Refining a nanobody against a Paenibacillus protein

The target was a Paenibacillus protein containing a regulator of ribonuclease activity B domain. Its site was a face of beta strands, rich in tyrosines and acidic residues and bordered by helices and loops. All structures and outcomes here were model predictions, and experiments might show different effects on binding.

Target sequence: MTKYLLIVCLLSLLIGCNNTKENQSVVNVTNNKMILEQYFYSSNEEDLRELSERLKKDGYGINDFKSYELRGETEWYFYSSKEVTEDEINQEDIKSENYAKEYNVGYDGHGFPLE

Starting nanobody sequence: QVQLVESGGGLVQAGGSLRLSCAVSGRTFSIFAAGWFRQAPGKEREFVATIKWSSGRTLYADSVKGRFTISRDTAKNMVFLQMNSLKIEDTALYYCAVSQGPGPYFPGGDEDYAYWGQGTQVTVSS

Predicted structure:
Amino acid sequence: MTKYLLIVCLLSLLIGCNNTKENQSVVNVTNNKMILEQYFYSSNEEDLRELSERLKKDGYGINDFKSYELRGETEWYFYSSKEVTEDEINQEDIKSENYAKEYNVGYDGHGFPLE
Amino acid sequence: QVQLVESGGGLVQAGGSLRLSCAVSGRTFSIFAAGWFRQAPGKEREFVATIKWSSGRTLYADSVKGRFTISRDTAKNMVFLQMNSLKIEDTALYYCAVSQGPGPYFPGGDEDYAYWGQGTQVTVSS
């Protein structure tokens, strides 16, 4: 009773901050869909914005178009989002390298939303 | 879910060189950036260098710029710190760390990194 009940209580306490039980269920669904985020940057805002509009037309979500200071110069970034399966990640990296090359911007790789 | 193990620390004379390694294991597909930090006795932990995982872009603390080089091997999930022209003030416990997701776009503070190693000691003698 005590060890089993404590394990259940610990899981409940750990789960209680953002309905994590449902999130875990979504992660475990057949097809293994996940949200892939991909990061693009440039010192040239216009080039980067053109890429962001192209990606929007190609079905990507566009997030956080922002600037920050890097070594005393302004740099811009955004990240795209797209629902993918795990086996599609490598192809999306290749596509994003090609998008970045086409628009003369940088590609800083991928990530996933924090859970 | 991600584990880091540093190695390569030791005793070295001032002016010498040392190469630190950090093996990253677990769910490494989520790495956004990797960094090195250091902590001398009685001081706060300080930023040394960071590298963007995919692009390889780097940022260095002013105190190490030109002397230290961060690098990574994405195929082997390794992070490195080449330390040249070592000074006595470089003596510290050196930590490897990784971040996930975009947090600050160039993570440079302790709070920006989700996973940390146990540290490897570097001691620079005169």

Residues are numbered sequentially along each chain, without an antibody scheme. Every edit was made in the binder, and each design was compared with the template, the best design up to that point.

At the start, the binder's Phe32, in CDR1, lay against the target's Tyr39. In CDR2, Lys52 formed a salt bridge with the target's Asp108, while Arg57 bridged to both Glu75 and Asp108. In CDR3, Pro102, Tyr105 and Phe106 rested on the target's tyrosines.

I'd call the first design, Phe32 to Val with Lys52 to Asn, a heavy loser for predicted binding. It had no reliable docked position. Valine offered less surface to the target's Tyr39, and neutral asparagine could not form a salt bridge with Asp108, but the two effects could not be separated.

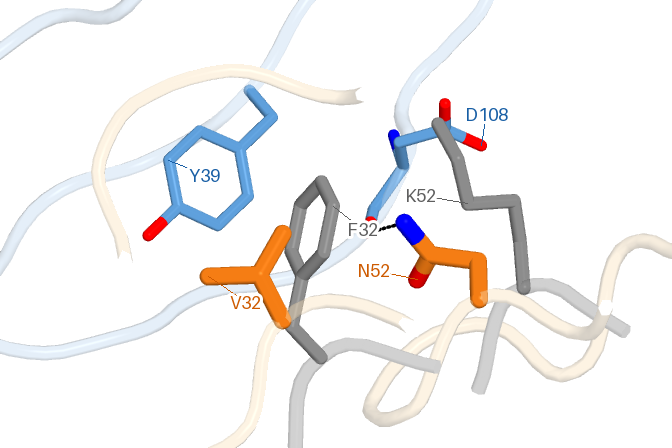
Phe32 to Val and Lys52 to Asn beside target Tyr39 and Asp108, with old side chains gray, new ones orange and target residues blue. Only one of the repeated predictions is pictured each time, with dashes for its possible hydrogen bonds; a bond that most other predictions lack is treated as absent in the text.

For this binder, Ser54 to Gly, Arg57 to Gly and Leu59 to Gln, all in CDR2, greatly hindered predicted binding. Again no dependable complex emerged. Ser54 and Leu59 had only grazed the target, so the likeliest cost was Arg57, with its salt bridges and its packing on the target's Tyr41.

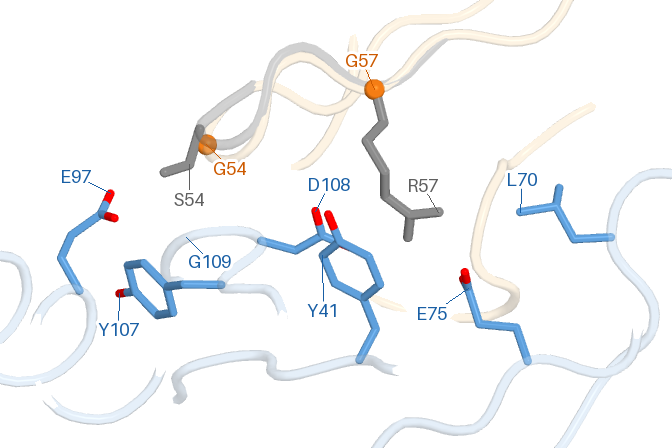
Arg57 to Gly and Ser54 to Gly, laid onto the earlier pose, with target Tyr41, Glu75 and Asp108.

Tyr105 to Pro with Phe106 to Met gave what was likely a better binder, and this design became the template. Pro105 kept the target's Tyr68 and Tyr77 but gave up Tyr39, Tyr41 and Asp108, while Met106 kept only Leu70. The binder shifted, losing the Lys52 salt bridge but bringing Ser54 against the target's Asp108 and Gly109, and Leu59 against Leu70. A smaller, stiffer CDR3 may have let CDR2 settle closer.

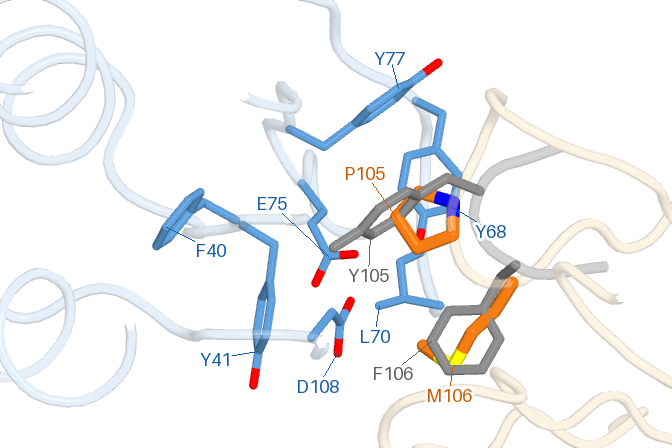
Tyr105 to Pro and Phe106 to Met with target Tyr41, Tyr68, Leu70, Tyr77 and Asp108.

Phe32 to Tyr was evaluated next, and the result was a looser predicted binder than the template. Either ring lay against the target's Tyr39, so the contacts did not explain the loss. The added hydroxyl may have been awkward to bury without a partner.

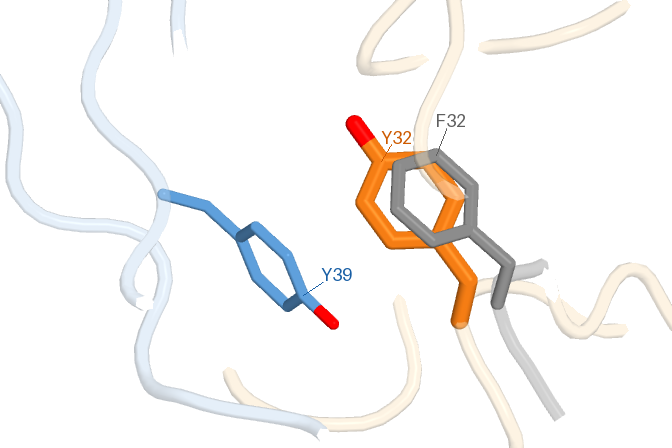
Phe32 to Tyr beside target Tyr39.

With Lys52 to Ile, Pro104 to Ser and Met106 to Phe in place, predicted binding stayed level, and the template was retained. Ile52 and Phe106 kept their predecessors' partners, the target's Asp108 and Leu70, but Ser104 left Tyr68 and Tyr77. A shift brought the binder's Phe29 onto the target's Glu86 and Ile89 while Ser54 and Leu59 lost their hold, apparently an even trade.

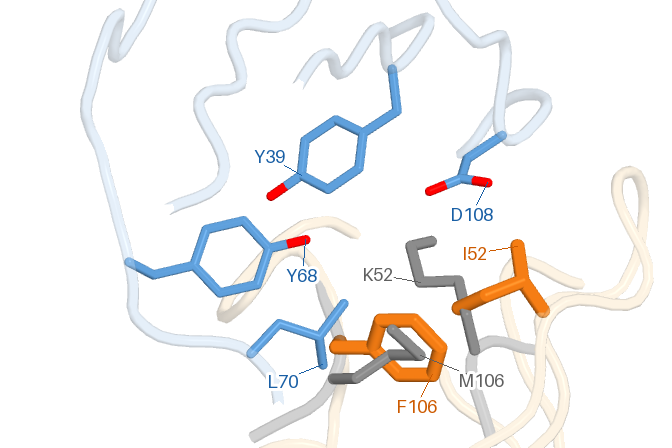
Met106 to Phe and Lys52 to Ile with target Tyr68, Leu70 and Asp108.

After Ser30 to Glu and Ser54 to Gln, predicted binding deteriorated sharply. Gln54 exchanged serine's hydrogen bond to the target's Asp108 backbone for bonds to His110. Glu30 found no lasting partner, where serine had brushed the target's Leu114. The contacts hardly accounted for so large a loss, though added negative charge may have suited this acidic surface poorly.

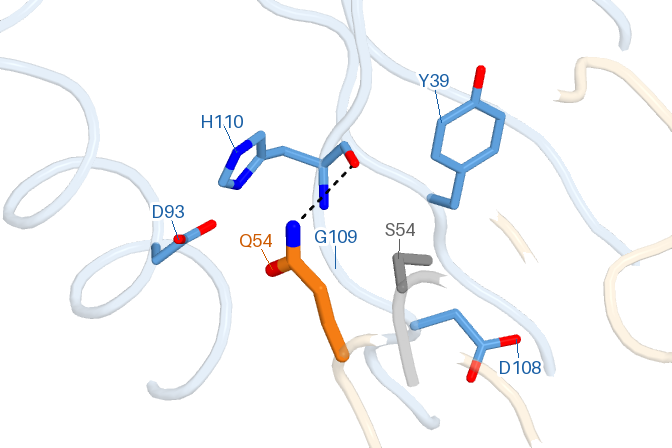
Ser54 to Gln with target Asp108, Gly109 and His110.

I'd call Leu59 to Tyr a loser for predicted binding. Leucine had touched the target's Leu70 and Arg71, whereas tyrosine met only Leu70. The Lys52 salt bridge returned, but Ser54, Gln100 and Pro104 each lost a contact, suggesting that the edit had unsettled the wider fit.

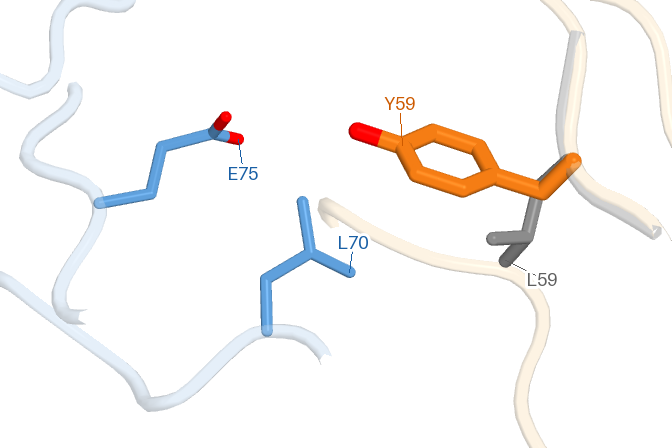
Leu59 to Tyr with target Leu70 and Glu75, the old binder laid onto the new pose.

For this binder, Ser54 to Tyr with Arg57 to Trp strongly hindered predicted binding. In a shifted complex, Tyr54 lay along the target's Tyr107, Asp108 and Gly109 and hydrogen-bonded to Glu97. Trp57, however, held nothing steadily. Losing arginine's positive charge between the target's Glu75 and Asp108 probably outweighed any gain.

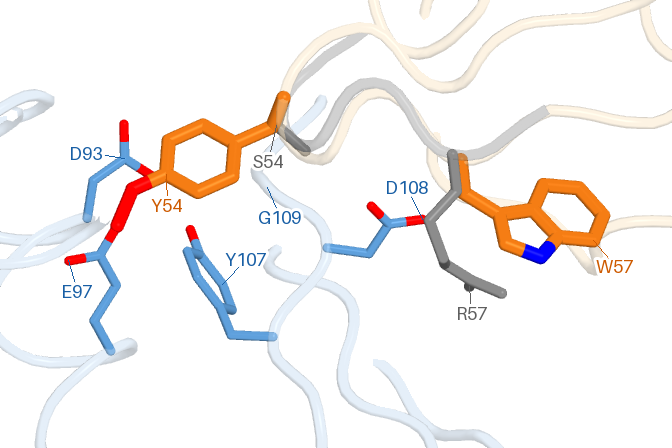
Ser54 to Tyr and Arg57 to Trp with target Glu97, Tyr107 and Asp108, the old binder laid onto the new pose.

Pro102 to Gly with Gly108 to Arg, both in CDR3, likely made a better binder, which became the template. Proline had rested on the target's Tyr79, whereas glycine formed a backbone-to-backbone hydrogen bond with Phe112, perhaps helped by its flexibility and free amide hydrogen. The binder moved, and Ser54 loosened while Phe29 reached the target's Glu86, Ile89 and His110. Arg108 had no steady partner, although its charge may have helped from a distance.

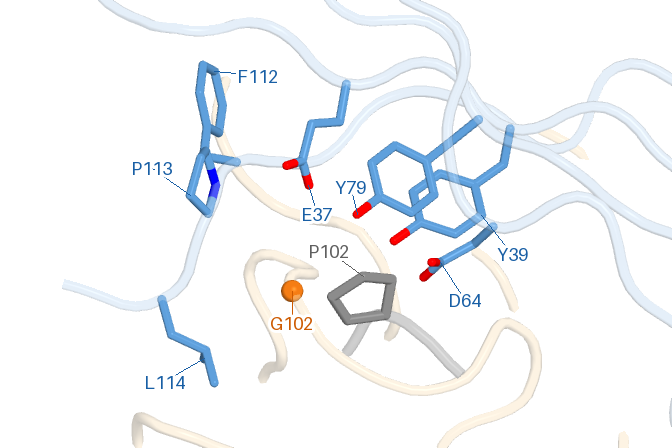
Pro102 to Gly with target Tyr39, Tyr79 and Phe112.

Lys52 to Ile was then evaluated alone, and the resulting tighter predicted binder became the template. Lysine had formed a salt bridge and a hydrogen bond with the target's Asp108. Isoleucine simply packed against that residue, now joined by the binder's Phe32 and Ser55. With Arg57 supplying a countercharge, close packing may have been worth more than a partly buried lysine.

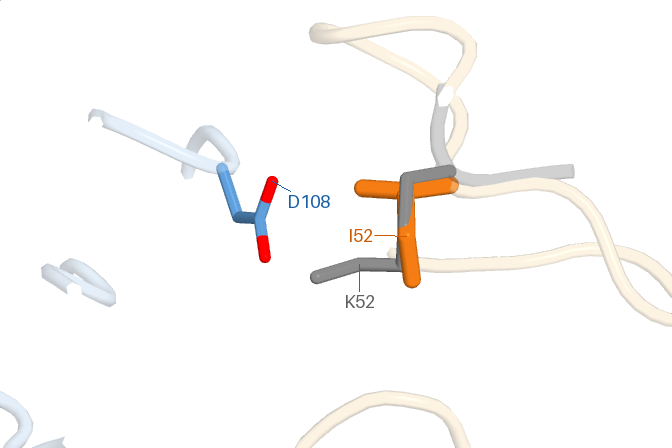
Lys52 to Ile beside target Asp108.

With Ser54 to Tyr, Pro104 to Ser and Gly109 to Tyr in place, predicted binding rose, and all three edits were carried forward. Ser54 had scarcely reached the target, but Tyr54 spread across its Asp93, Glu97, Tyr107 and Gly109 and hydrogen-bonded to Glu97. Position 104 remained marginal, and the binder's Tyr109 made no lasting contact. Tyr54, this time accompanied by Arg57, was the most plausible contributor, though it was not tested alone.

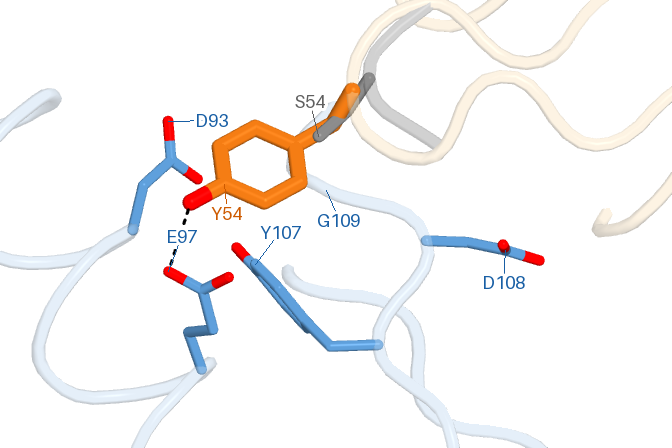
Ser54 to Tyr with target Asp93, Glu97, Tyr107 and Gly109.

After Phe32 to Ile, Gly102 to Pro and Gly103 to Val, predicted binding deteriorated greatly. Ile32 kept the target's Tyr39 but left Asp108. Both glycines had hydrogen-bonded through their backbones to Tyr39, and Gly102 also to Phe112. Pro102 offered only packing, Val103 lost touch, and Phe29 slipped from its patch. The more constrained loop probably could not lie as close.

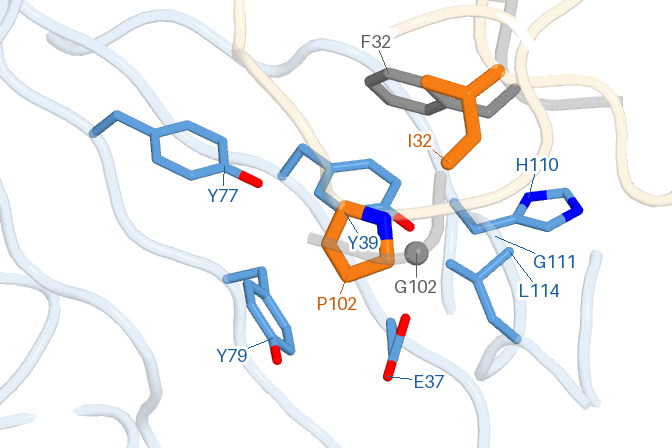
Gly102 to Pro and Phe32 to Ile with target Glu37, Tyr39, Tyr79 and Gly111.

I'd call Pro105 to Leu a loser for predicted binding. Leucine kept the target's Tyr39, Tyr68 and Tyr77 and added Asp108, but the binder's Phe32 lost Asp108 and Leu59 lost Leu70. Proline's compact, rigid shape seemed to matter more than extra reach.

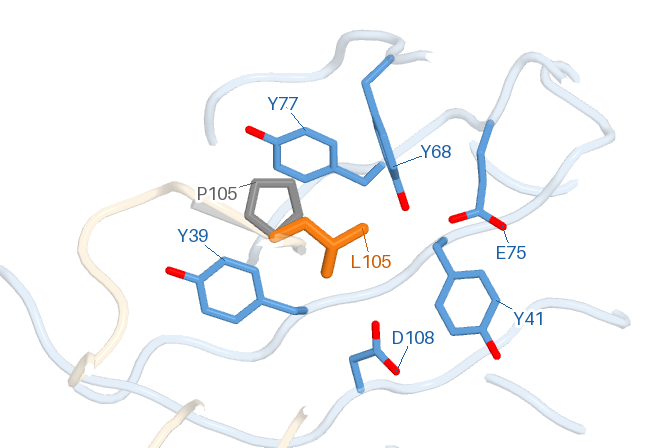
Pro105 to Leu with target Tyr39, Tyr68, Tyr77 and Asp108.

For this binder, Leu59 to Phe with Arg108 to Gln was predicted to be binding-neutral, and the template stood. Phenylalanine met the target's Leu70 as leucine had. Glutamine lost a hydrogen bond that Arg108 had by then formed with the target's Glu69 backbone, while Gly102 gained one to Glu37. Neither original side chain appeared indispensable.

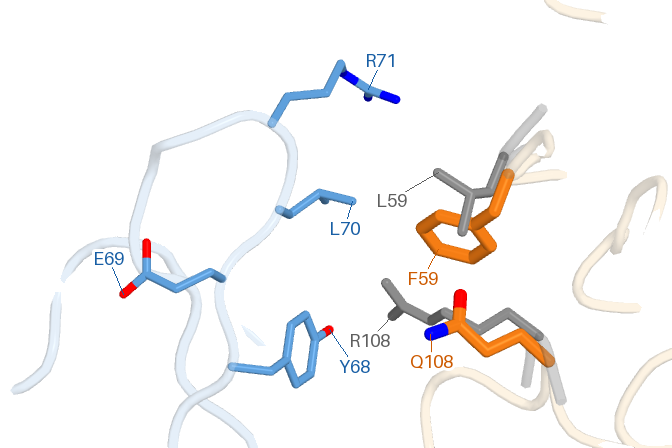
Leu59 to Phe and Arg108 to Gln with target Glu69 and Leu70.

Phe32 to Arg, Gly103 to Asp and Ser104 to Asn together made a likely poorer binder. Arg32 stayed on the target's Tyr39 but left Asp108, and Asn104 found no partner. Asp103 traded glycine's bond to Tyr39 for bonds to Tyr77 and Tyr79, but sat near the target's Asp64, where repulsion was plausible. The binder's Phe29 also lost Glu86, Ile89 and His110.

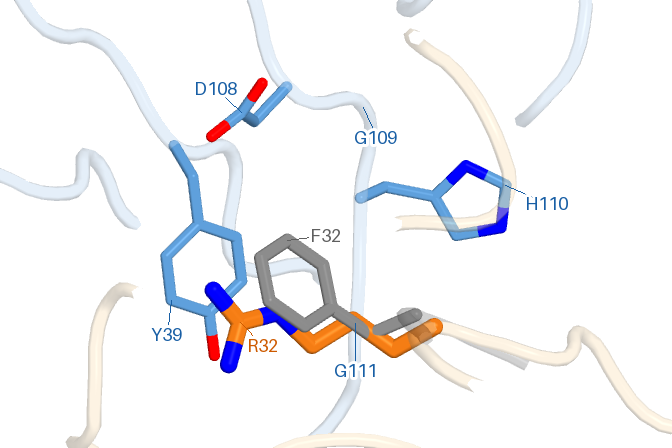
Phe32 to Arg with target Tyr39, Asp108 and Gly111.

Arg57 to Ile with Gly101 to Met was evaluated next, and the result was a far looser predicted binder with no reliable docking. Isoleucine could replace neither arginine's salt bridges nor its hydrogen bond to the target's Tyr41. Methionine may also have crowded the spot where Gly101 had skimmed the target's Tyr39 and Phe112.

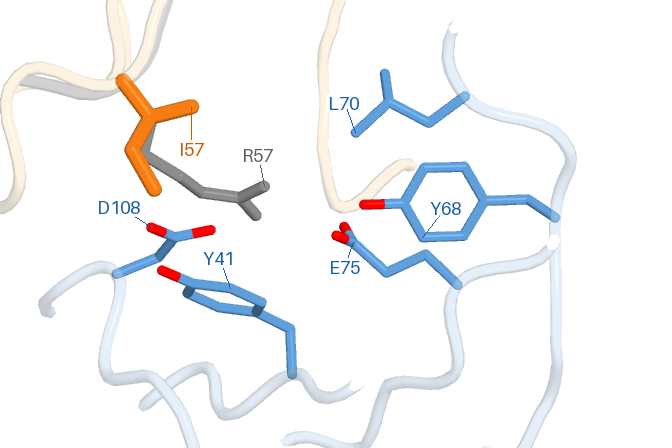
Arg57 to Ile, laid onto the earlier pose, with target Tyr41, Glu75 and Asp108.

With Phe29 to Gln, Ser30 to Gly and Tyr54 to Thr in place, predicted binding fell. Gln29 kept the backbone bond to the target's His110 but abandoned Met34, Glu86, Ile89 and Phe112. Gly30 only brushed Phe112, where serine had packed, and Thr54 fell short of Asp93 and Glu97. The loss of both broad aromatic surfaces offered a reasonable explanation.

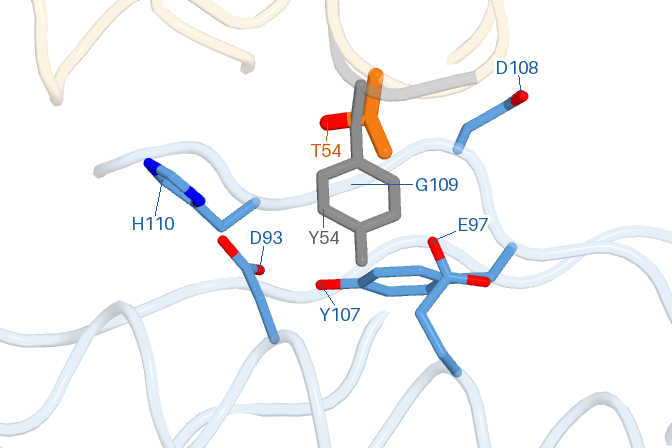
Tyr54 to Thr with target Asp93, Glu97, Tyr107 and Gly109.

After Phe29 to Leu, Phe32 to Tyr and Pro105 to Trp, predicted binding deteriorated. Leu29 lost the target's Met34, Ile89 and Phe112, Tyr32 lost Asp108, and Trp105 lost Tyr39 despite its size. Each replacement seemed to fit less well, though their shares of the loss were unknown.

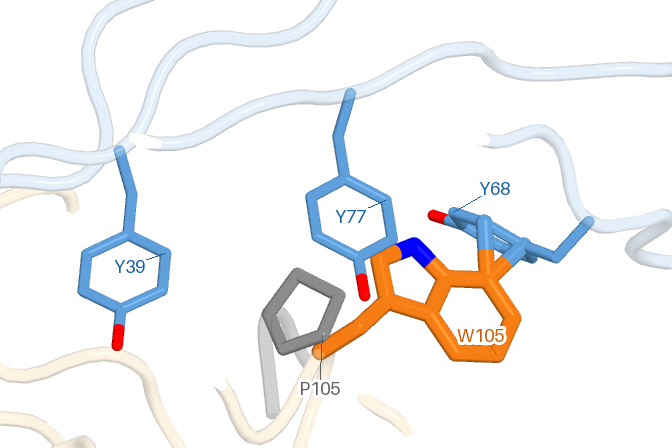
Pro105 to Trp with target Tyr39, Tyr68 and Tyr77.

The best design overall was the template established by Ser54 to Tyr, Pro104 to Ser and Gly109 to Tyr. It also carried Ile52, Gly102, Pro105, Met106 and Arg108. It was predicted to bind far better than the starting nanobody, with a confidently modelled interface.

Final sequence: QVQLVESGGGLVQAGGSLRLSCAVSGRTFSIFAAGWFRQAPGKEREFVATIIWYSGRTLYADSVKGRFTISRDTAKNMVFLQMNSLKIEDTALYYCAVSQGGGSPMPRYDEDYAYWGQGTQVTVSS

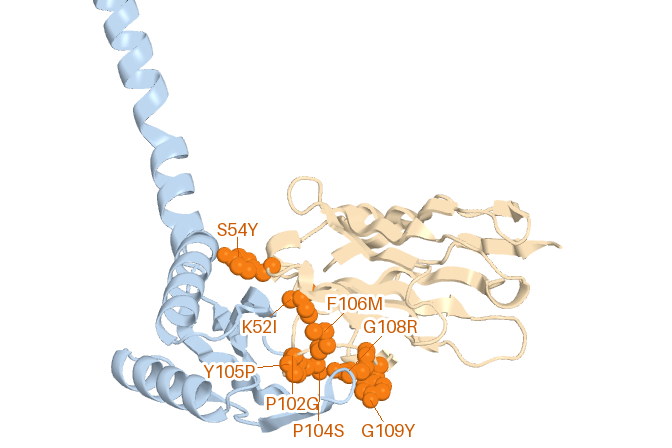
The whole final complex, with the target pale blue, the binder pale orange and side chains that differ from the start as orange spheres.

Against this target, the predictions favored a binder with arginine at 57, paired with the target's Glu75 and Asp108. Every design lacking it fared far worse, although each carried other edits. They also favored isoleucine at 52 against Asp108 and well-placed aromatic rings: Phe29 on the patch around the target's Met34 and Ile89, Phe32 on Tyr39, and Tyr54 reaching Glu97. In CDR3, they favored glycines at 102 and 103 for backbone hydrogen bonding and a compact proline at 105 among the target's tyrosines, with hydrophobic side chains at 59 and 106 covering Leu70.

The predictions disfavored tyrosine at 32 or 59 and leucine at 105. Less certainly, they argued against bulk at 101 to 103 and new acidic residues facing this already acidic site.